The site on this response regulator receiver from Kutzneria sp. posed a mixed chemical problem: its largely helical surface set nonpolar side chains among amides and charged groups, so a binder had to cover the former without stranding the latter away from water or a polar partner. The binder was a 120-residue nanobody, numbered here sequentially and not by an antibody convention. Every structure, and every gain, loss or lack of change, was estimated by computation rather than measured.

Target sequence: MFSYGTHGFQEIDAQFLLLYTLVAQSALQSVGRARMAEEQIEQLRAAMESRAVIEQAKGILMAVRGLTDDQAFQELVAQSQRDNVKLRTVARRFVAMATGRVPGAKAGEGQ

Starting nanobody: QVQLQESGGGLVQAGGSLRLSCAASGSIYNIYMSGWYRQAPGKQRELVAAIKRDGKALYANSVKGRFTISRDNAANTVYLQMNSLKPEDTAVYYCNVVEDDILHGLEVYWGQGTQVTVSS

In the starting model, the nanobody's CDR3 lay across target Leu44, Ile54, Phe73 and Leu87 and formed salt bridges with Arg51, Lys86 and Arg88. CDR1 also met target Phe73, CDR2 met Asp70, and the framework rested against Gln74, Ala78, Gln81 and Arg82. Each candidate carried substitutions in the incumbent, the best nanobody up to that point.

The candidate p.Ile102Pro/p.Leu106Thr was predicted to be deleterious. In CDR3, Leu106 had packed against target Ile54, Phe73 and Leu87, while Ile102 only grazed Leu44, Ala47 and Arg51. The variant could not be placed reliably on the target. A polar threonine may have suited the nonpolar patch poorly, or proline may have constrained the loop, but the effects were not separated.

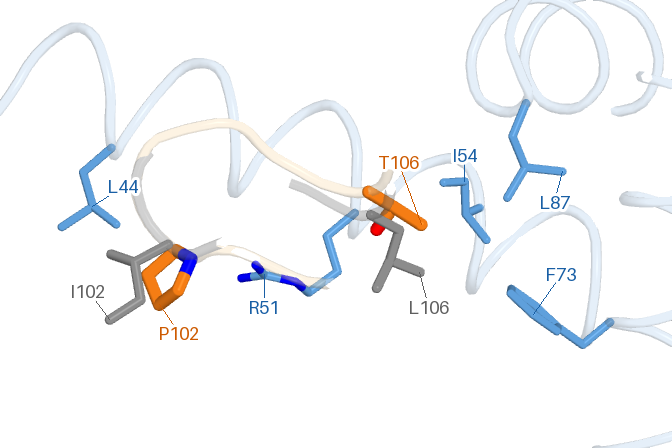
The p.Ile102Pro/p.Leu106Thr sites, with old side chains in gray, new ones in orange, and target Leu44, Arg51, Ile54, Phe73 and Leu87 in blue. The close-ups each come from a single predicted structure, whose polar contacts are dashed; some don't hold up in repeat predictions, and the text doesn't count them.

In CDR2, p.Ala50Lys gave a large predicted loss. The alanine had made glancing contact with target Gln74, and the lysine variant had no dependable binding geometry. A long, charged side chain probably lacked room where a methyl group had sat.

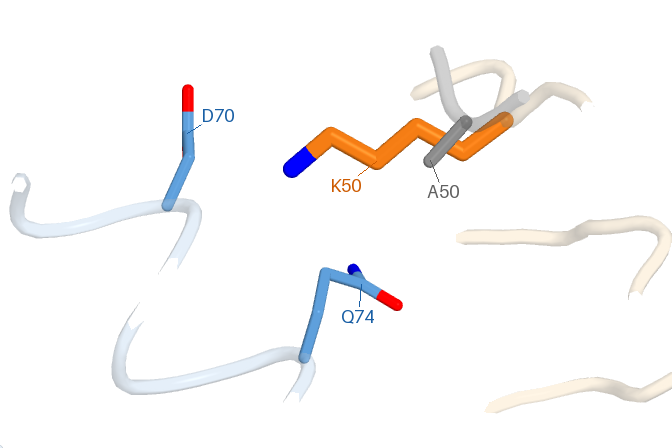
The p.Ala50Lys substitution beside target Asp70 and Gln74.

The pair p.Lys52Val/p.His104Phe was expected to hurt badly. Lys52 in CDR2 had lain against target Asp70 and formed a salt bridge with it, whereas His104 in CDR3 only brushed Ala47 and Arg88. No trustworthy complex emerged. Removing the charge pair was a plausible cause, although the phenylalanine could have contributed.

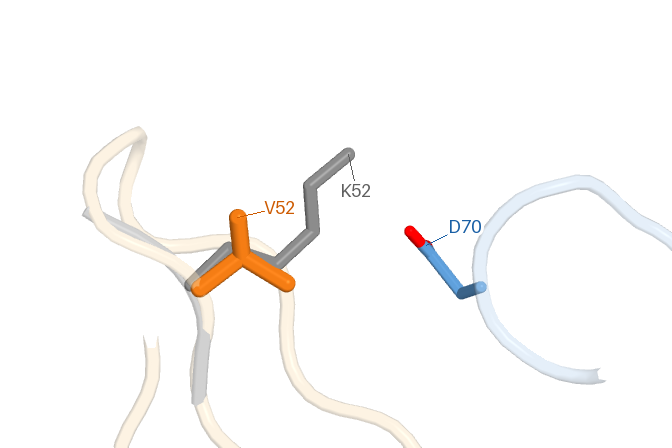
The p.Lys52Val substitution near target Asp70, with the variant superimposed on the incumbent's pose.

With p.Leu106Ile, the predicted effect was neutral, and the incumbent stayed. Isoleucine kept the contact with target Ile54 but exchanged Phe73 and Leu87 for Arg51. Elsewhere, binder Lys56 gained a salt bridge to target Asp70, and binder Tyr37 lost its packing against Ala78. An equally large hydrophobic residue seemed acceptable, perhaps because these shifts offset one another.

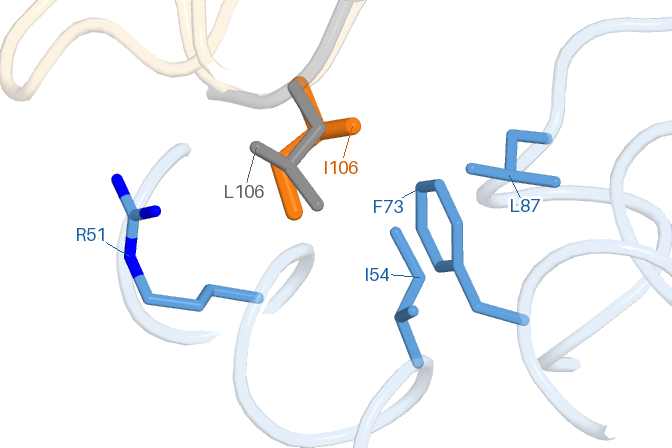
The p.Leu106Ile substitution among target Arg51, Ile54, Phe73 and Leu87.

At the same position, p.Leu106Ala was predicted to be strongly deleterious. The leucine's contacts with target Ile54, Phe73 and Leu87 gave way to an uncertain placement of the nanobody. Taken with the isoleucine result, this suggested that the patch needed more nonpolar bulk than a methyl group could supply.

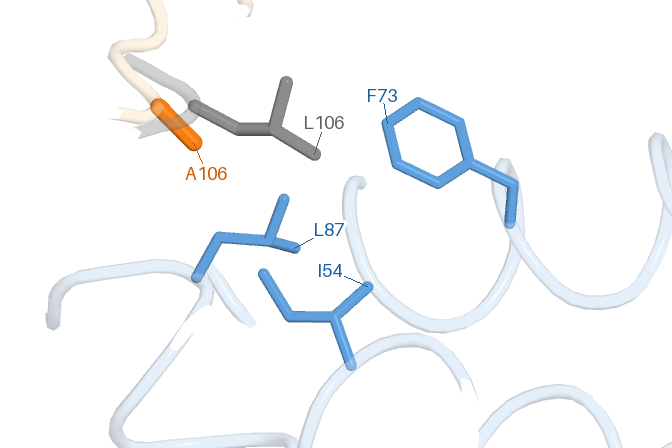
The p.Leu106Ala variant overlaid on the incumbent's pose, with target Ile54, Phe73 and Leu87.

In CDR1, p.Tyr32His produced a predicted gain and became the incumbent. Histidine packed against target Phe73, as tyrosine had, and binder Leu103 in CDR3 picked up a contact with target Gln43. The smaller ring may have let the nanobody settle differently, though the local contacts did not explain the gain.

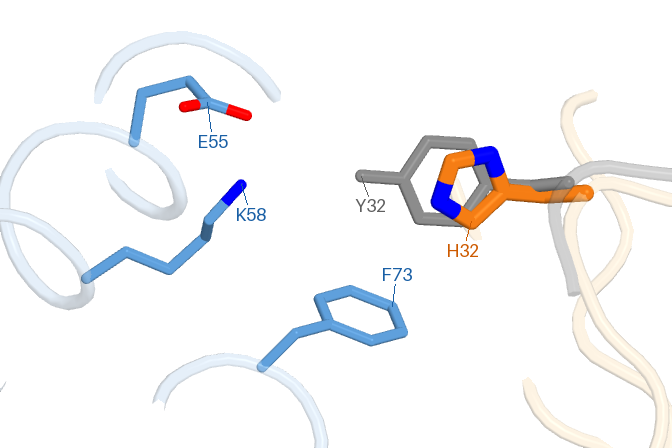
The p.Tyr32His substitution with target Glu55, Lys58 and Phe73.

On the His32 background, p.Ile102Tyr/p.Glu107Val brought a large predicted loss. Glu107 in CDR3 had formed salt bridges with target Lys86 and Arg88, while Ile102 had only skimmed the surface. The variant's position was too uncertain to read contacts from. Valine could not balance those positive charges, a likely cost, but crowding by the tyrosine could not be excluded.

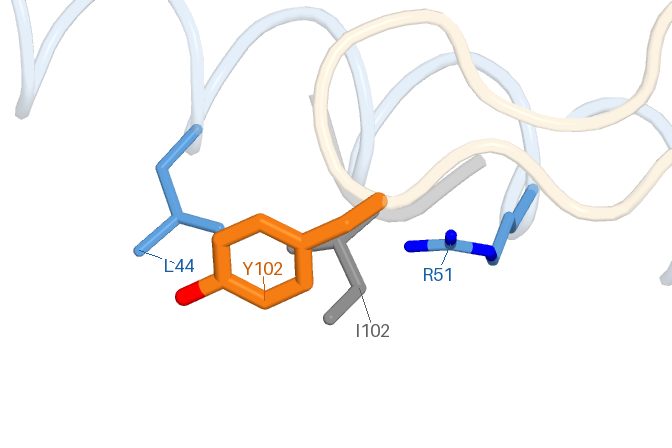
The p.Ile102Tyr substitution near target Leu44 and Arg51.

The combination p.Leu58Pro/p.Gly105Asp was expected to hurt. In CDR3, where glycine had scarcely met target Ala47 and Arg51, Asp105 hydrogen-bonded to Ser50 and both packed and formed a salt bridge with Arg88. However, binder Glu107 lost its own bridge to Arg88, and Pro58 in CDR2 kept little of the leucine's contact with target Asp70. Binder Leu103 and Trp110 also lost packing against target Gln43 and Val77, respectively. The new contacts apparently did not repay those given up.

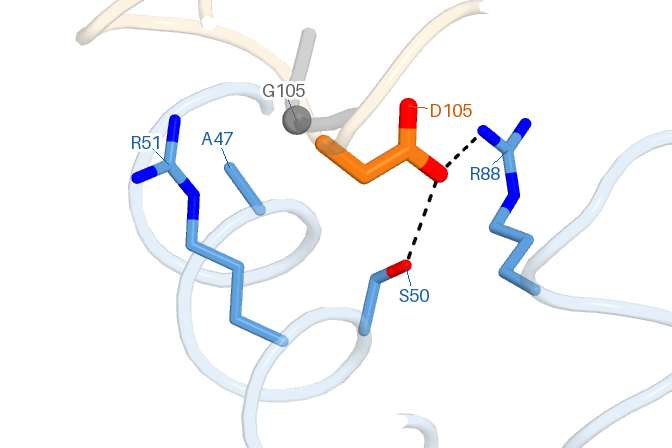
The p.Gly105Asp substitution with target Ala47, Ser50, Arg51 and Arg88.

The CDR1 substitution p.Ile28Leu was predicted to be neutral and was not kept. Neither side chain made a persistent contact with the target, consistent with a conservative exchange outside the interface.

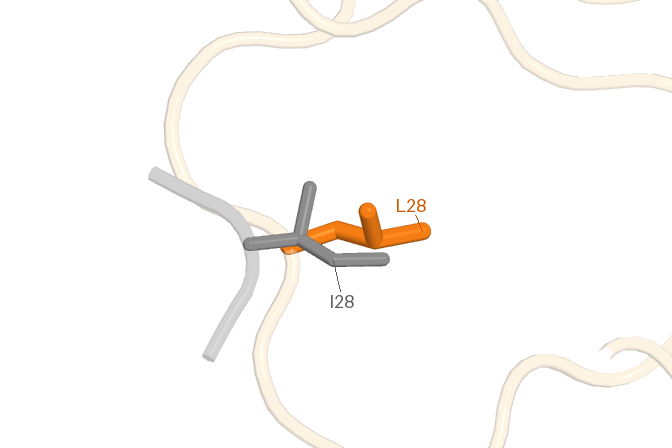
The p.Ile28Leu substitution, with no target residue near enough to draw.

For p.Asp100Asn in CDR3, the result was a predicted loss. The salt bridge to target Arg51 became a hydrogen bond, and binder Leu103 lost its contact with target Gln43. Because asparagine is nearly the same shape as aspartate, the negative charge appeared to matter.

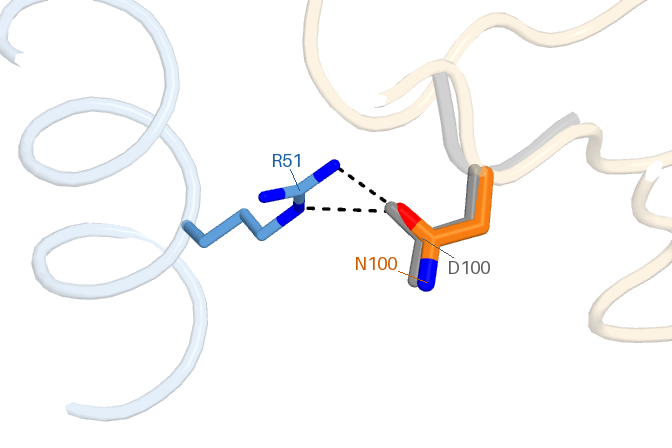
The p.Asp100Asn substitution beside target Arg51.

Next door, p.Asp101Trp was predicted to be highly deleterious. Both residues made a backbone hydrogen bond with target Arg51, so the contacts left the loss unexplained. Aspartate may have supported the loop's shape or its charge match to the target in a way that a bulky indole could not.

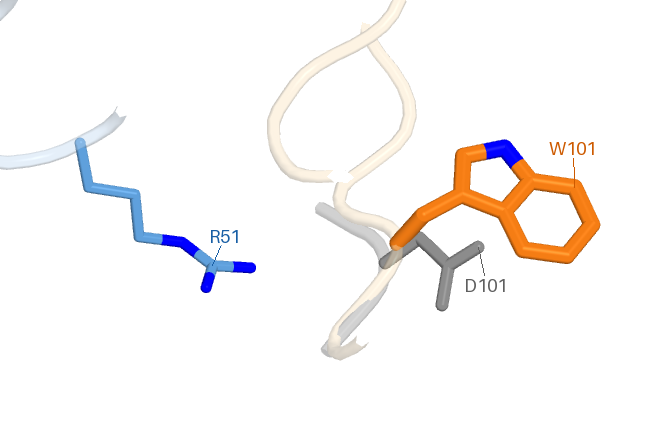
The p.Asp101Trp substitution beside target Arg51.

The candidate p.Leu103Phe was expected to help, and it was carried forward along with His32. Leucine at this CDR3 position had rested on target Gln43 and Leu44. Phenylalanine kept both and reached Gln40, while binder Ile102 now packed against Leu44. The broad ring probably covered more of this helix face.

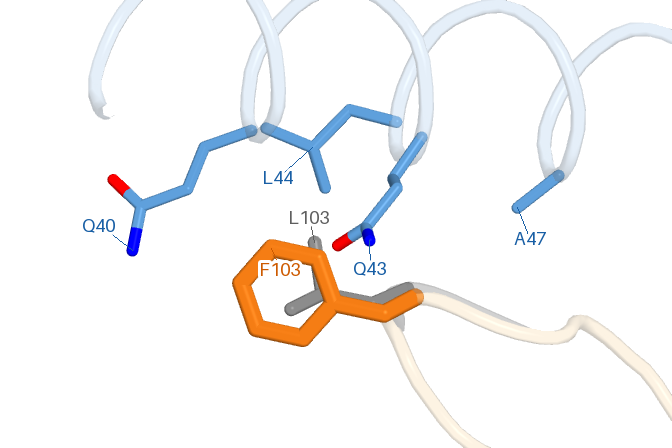
The p.Leu103Phe substitution with target Gln40, Gln43, Leu44 and Ala47.

In that incumbent, p.Gly105Val led to a predicted loss. Valine packed against target Ala47, which glycine had only grazed, but the surrounding contacts rearranged. Target Arg51 made a backbone hydrogen bond with binder His104 instead of Asp101 and gained packing from Leu106. Binder Ile102 and Phe103 lost their packing against target Leu44 and Gln40, respectively. Glycine's small size or flexibility may have allowed the loop to sit better.

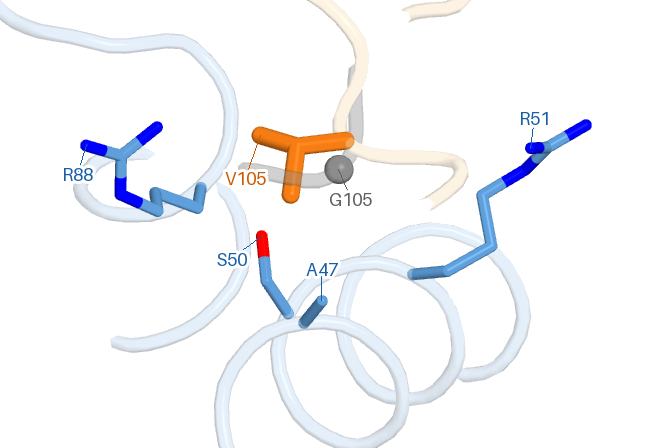
The p.Gly105Val substitution among target Ala47, Ser50, Arg51 and Arg88.

The substitution p.Ile102Val left the prediction essentially unchanged, so isoleucine remained. Packing against target Leu44 faded to light contact with Leu44, Ala47 and Arg51, which implied that the isoleucine's extra reach contributed little.

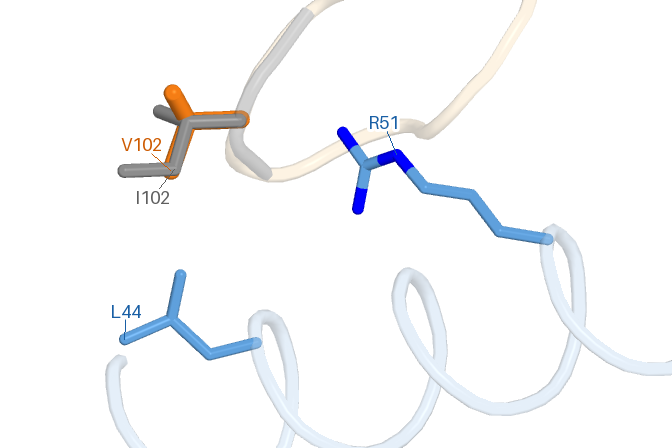
The p.Ile102Val substitution near target Leu44 and Arg51.

With p.Asp100Glu came a large predicted loss. Although it retained the charge, glutamate hardly met target Arg51 and the salt bridge disappeared, while binder Ile102 gained a backbone hydrogen bond with that arginine. Read alongside the asparagine variant, this suggested that the position needed both a negative charge and aspartate's shorter length.

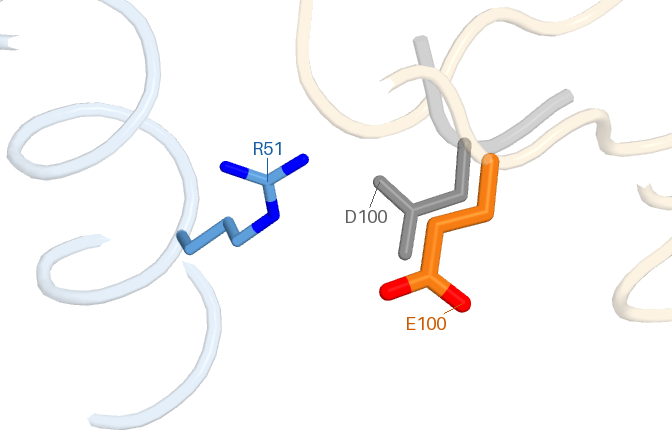
The p.Asp100Glu substitution beside target Arg51.

The pair p.Met33Thr/p.His104Arg was predicted to be strongly beneficial and became the incumbent. Thr33 in CDR1 packed against target Phe73, as methionine had, and Arg104 in CDR3 stayed as lightly engaged with Ala47 and Arg88 as histidine. The new packing arose in CDR2, between binder Ala50 and target Gln74 and between binder Leu58 and target Gln71. The shorter threonine may have let CDR2 approach more closely, but neither substitution was tried alone, so the credit belonged to the pair.

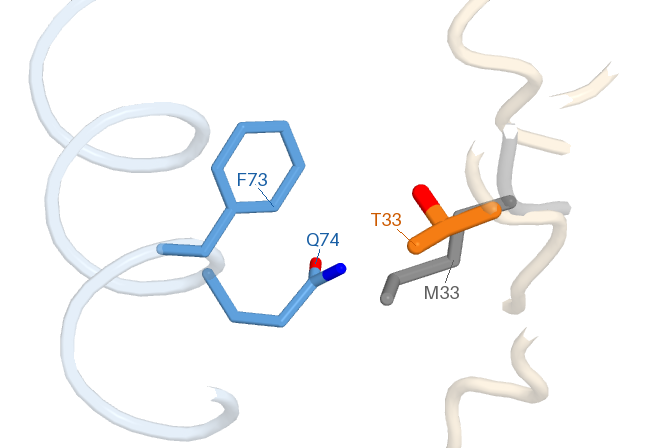
The p.Met33Thr substitution with target Phe73 and Gln74.

The best design overall was p.Tyr32His/p.Met33Thr/p.Leu103Phe/p.His104Arg, a large predicted gain over the start, with a confidently modelled interface.

Final nanobody: QVQLQESGGGLVQAGGSLRLSCAASGSIYNIHTSGWYRQAPGKQRELVAAIKRDGKALYANSVKGRFTISRDNAANTVYLQMNSLKPEDTAVYYCNVVEDDIFRGLEVYWGQGTQVTVSS

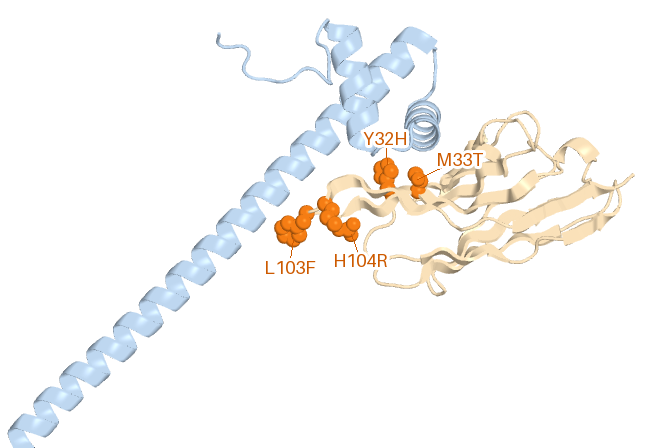
The whole final complex, with the target in pale blue, the nanobody in pale orange, and side chains that differ from the start as orange spheres.

The predictions favored a binder whose CDR3 combined nonpolar coverage with well-placed acids. That meant a leucine-sized hydrophobic residue at 106 for the patch around target Ile54, an aromatic ring at 103 for target Gln40, Gln43 and Leu44, and aspartate at 100 for target Arg51. Binder Glu107, facing Lys86 and Arg88, and binder Lys52, facing Asp70, also looked worth keeping, although each was replaced only as part of a pair. Near target Phe73, the preferred binder residues were His32 and Thr33, the latter in company with Arg104. Framework Tyr37, Gln44, Arg45, Leu47 and Trp110 extended the interface but went untested.

Conservative exchanges at binder positions 28 and 102 made little predicted difference. The changes to avoid were shrinking Leu106, neutralizing or lengthening Asp100, placing lysine at 50 or tryptophan at 101, and replacing Gly105, where new local contacts came with the loss of established ones.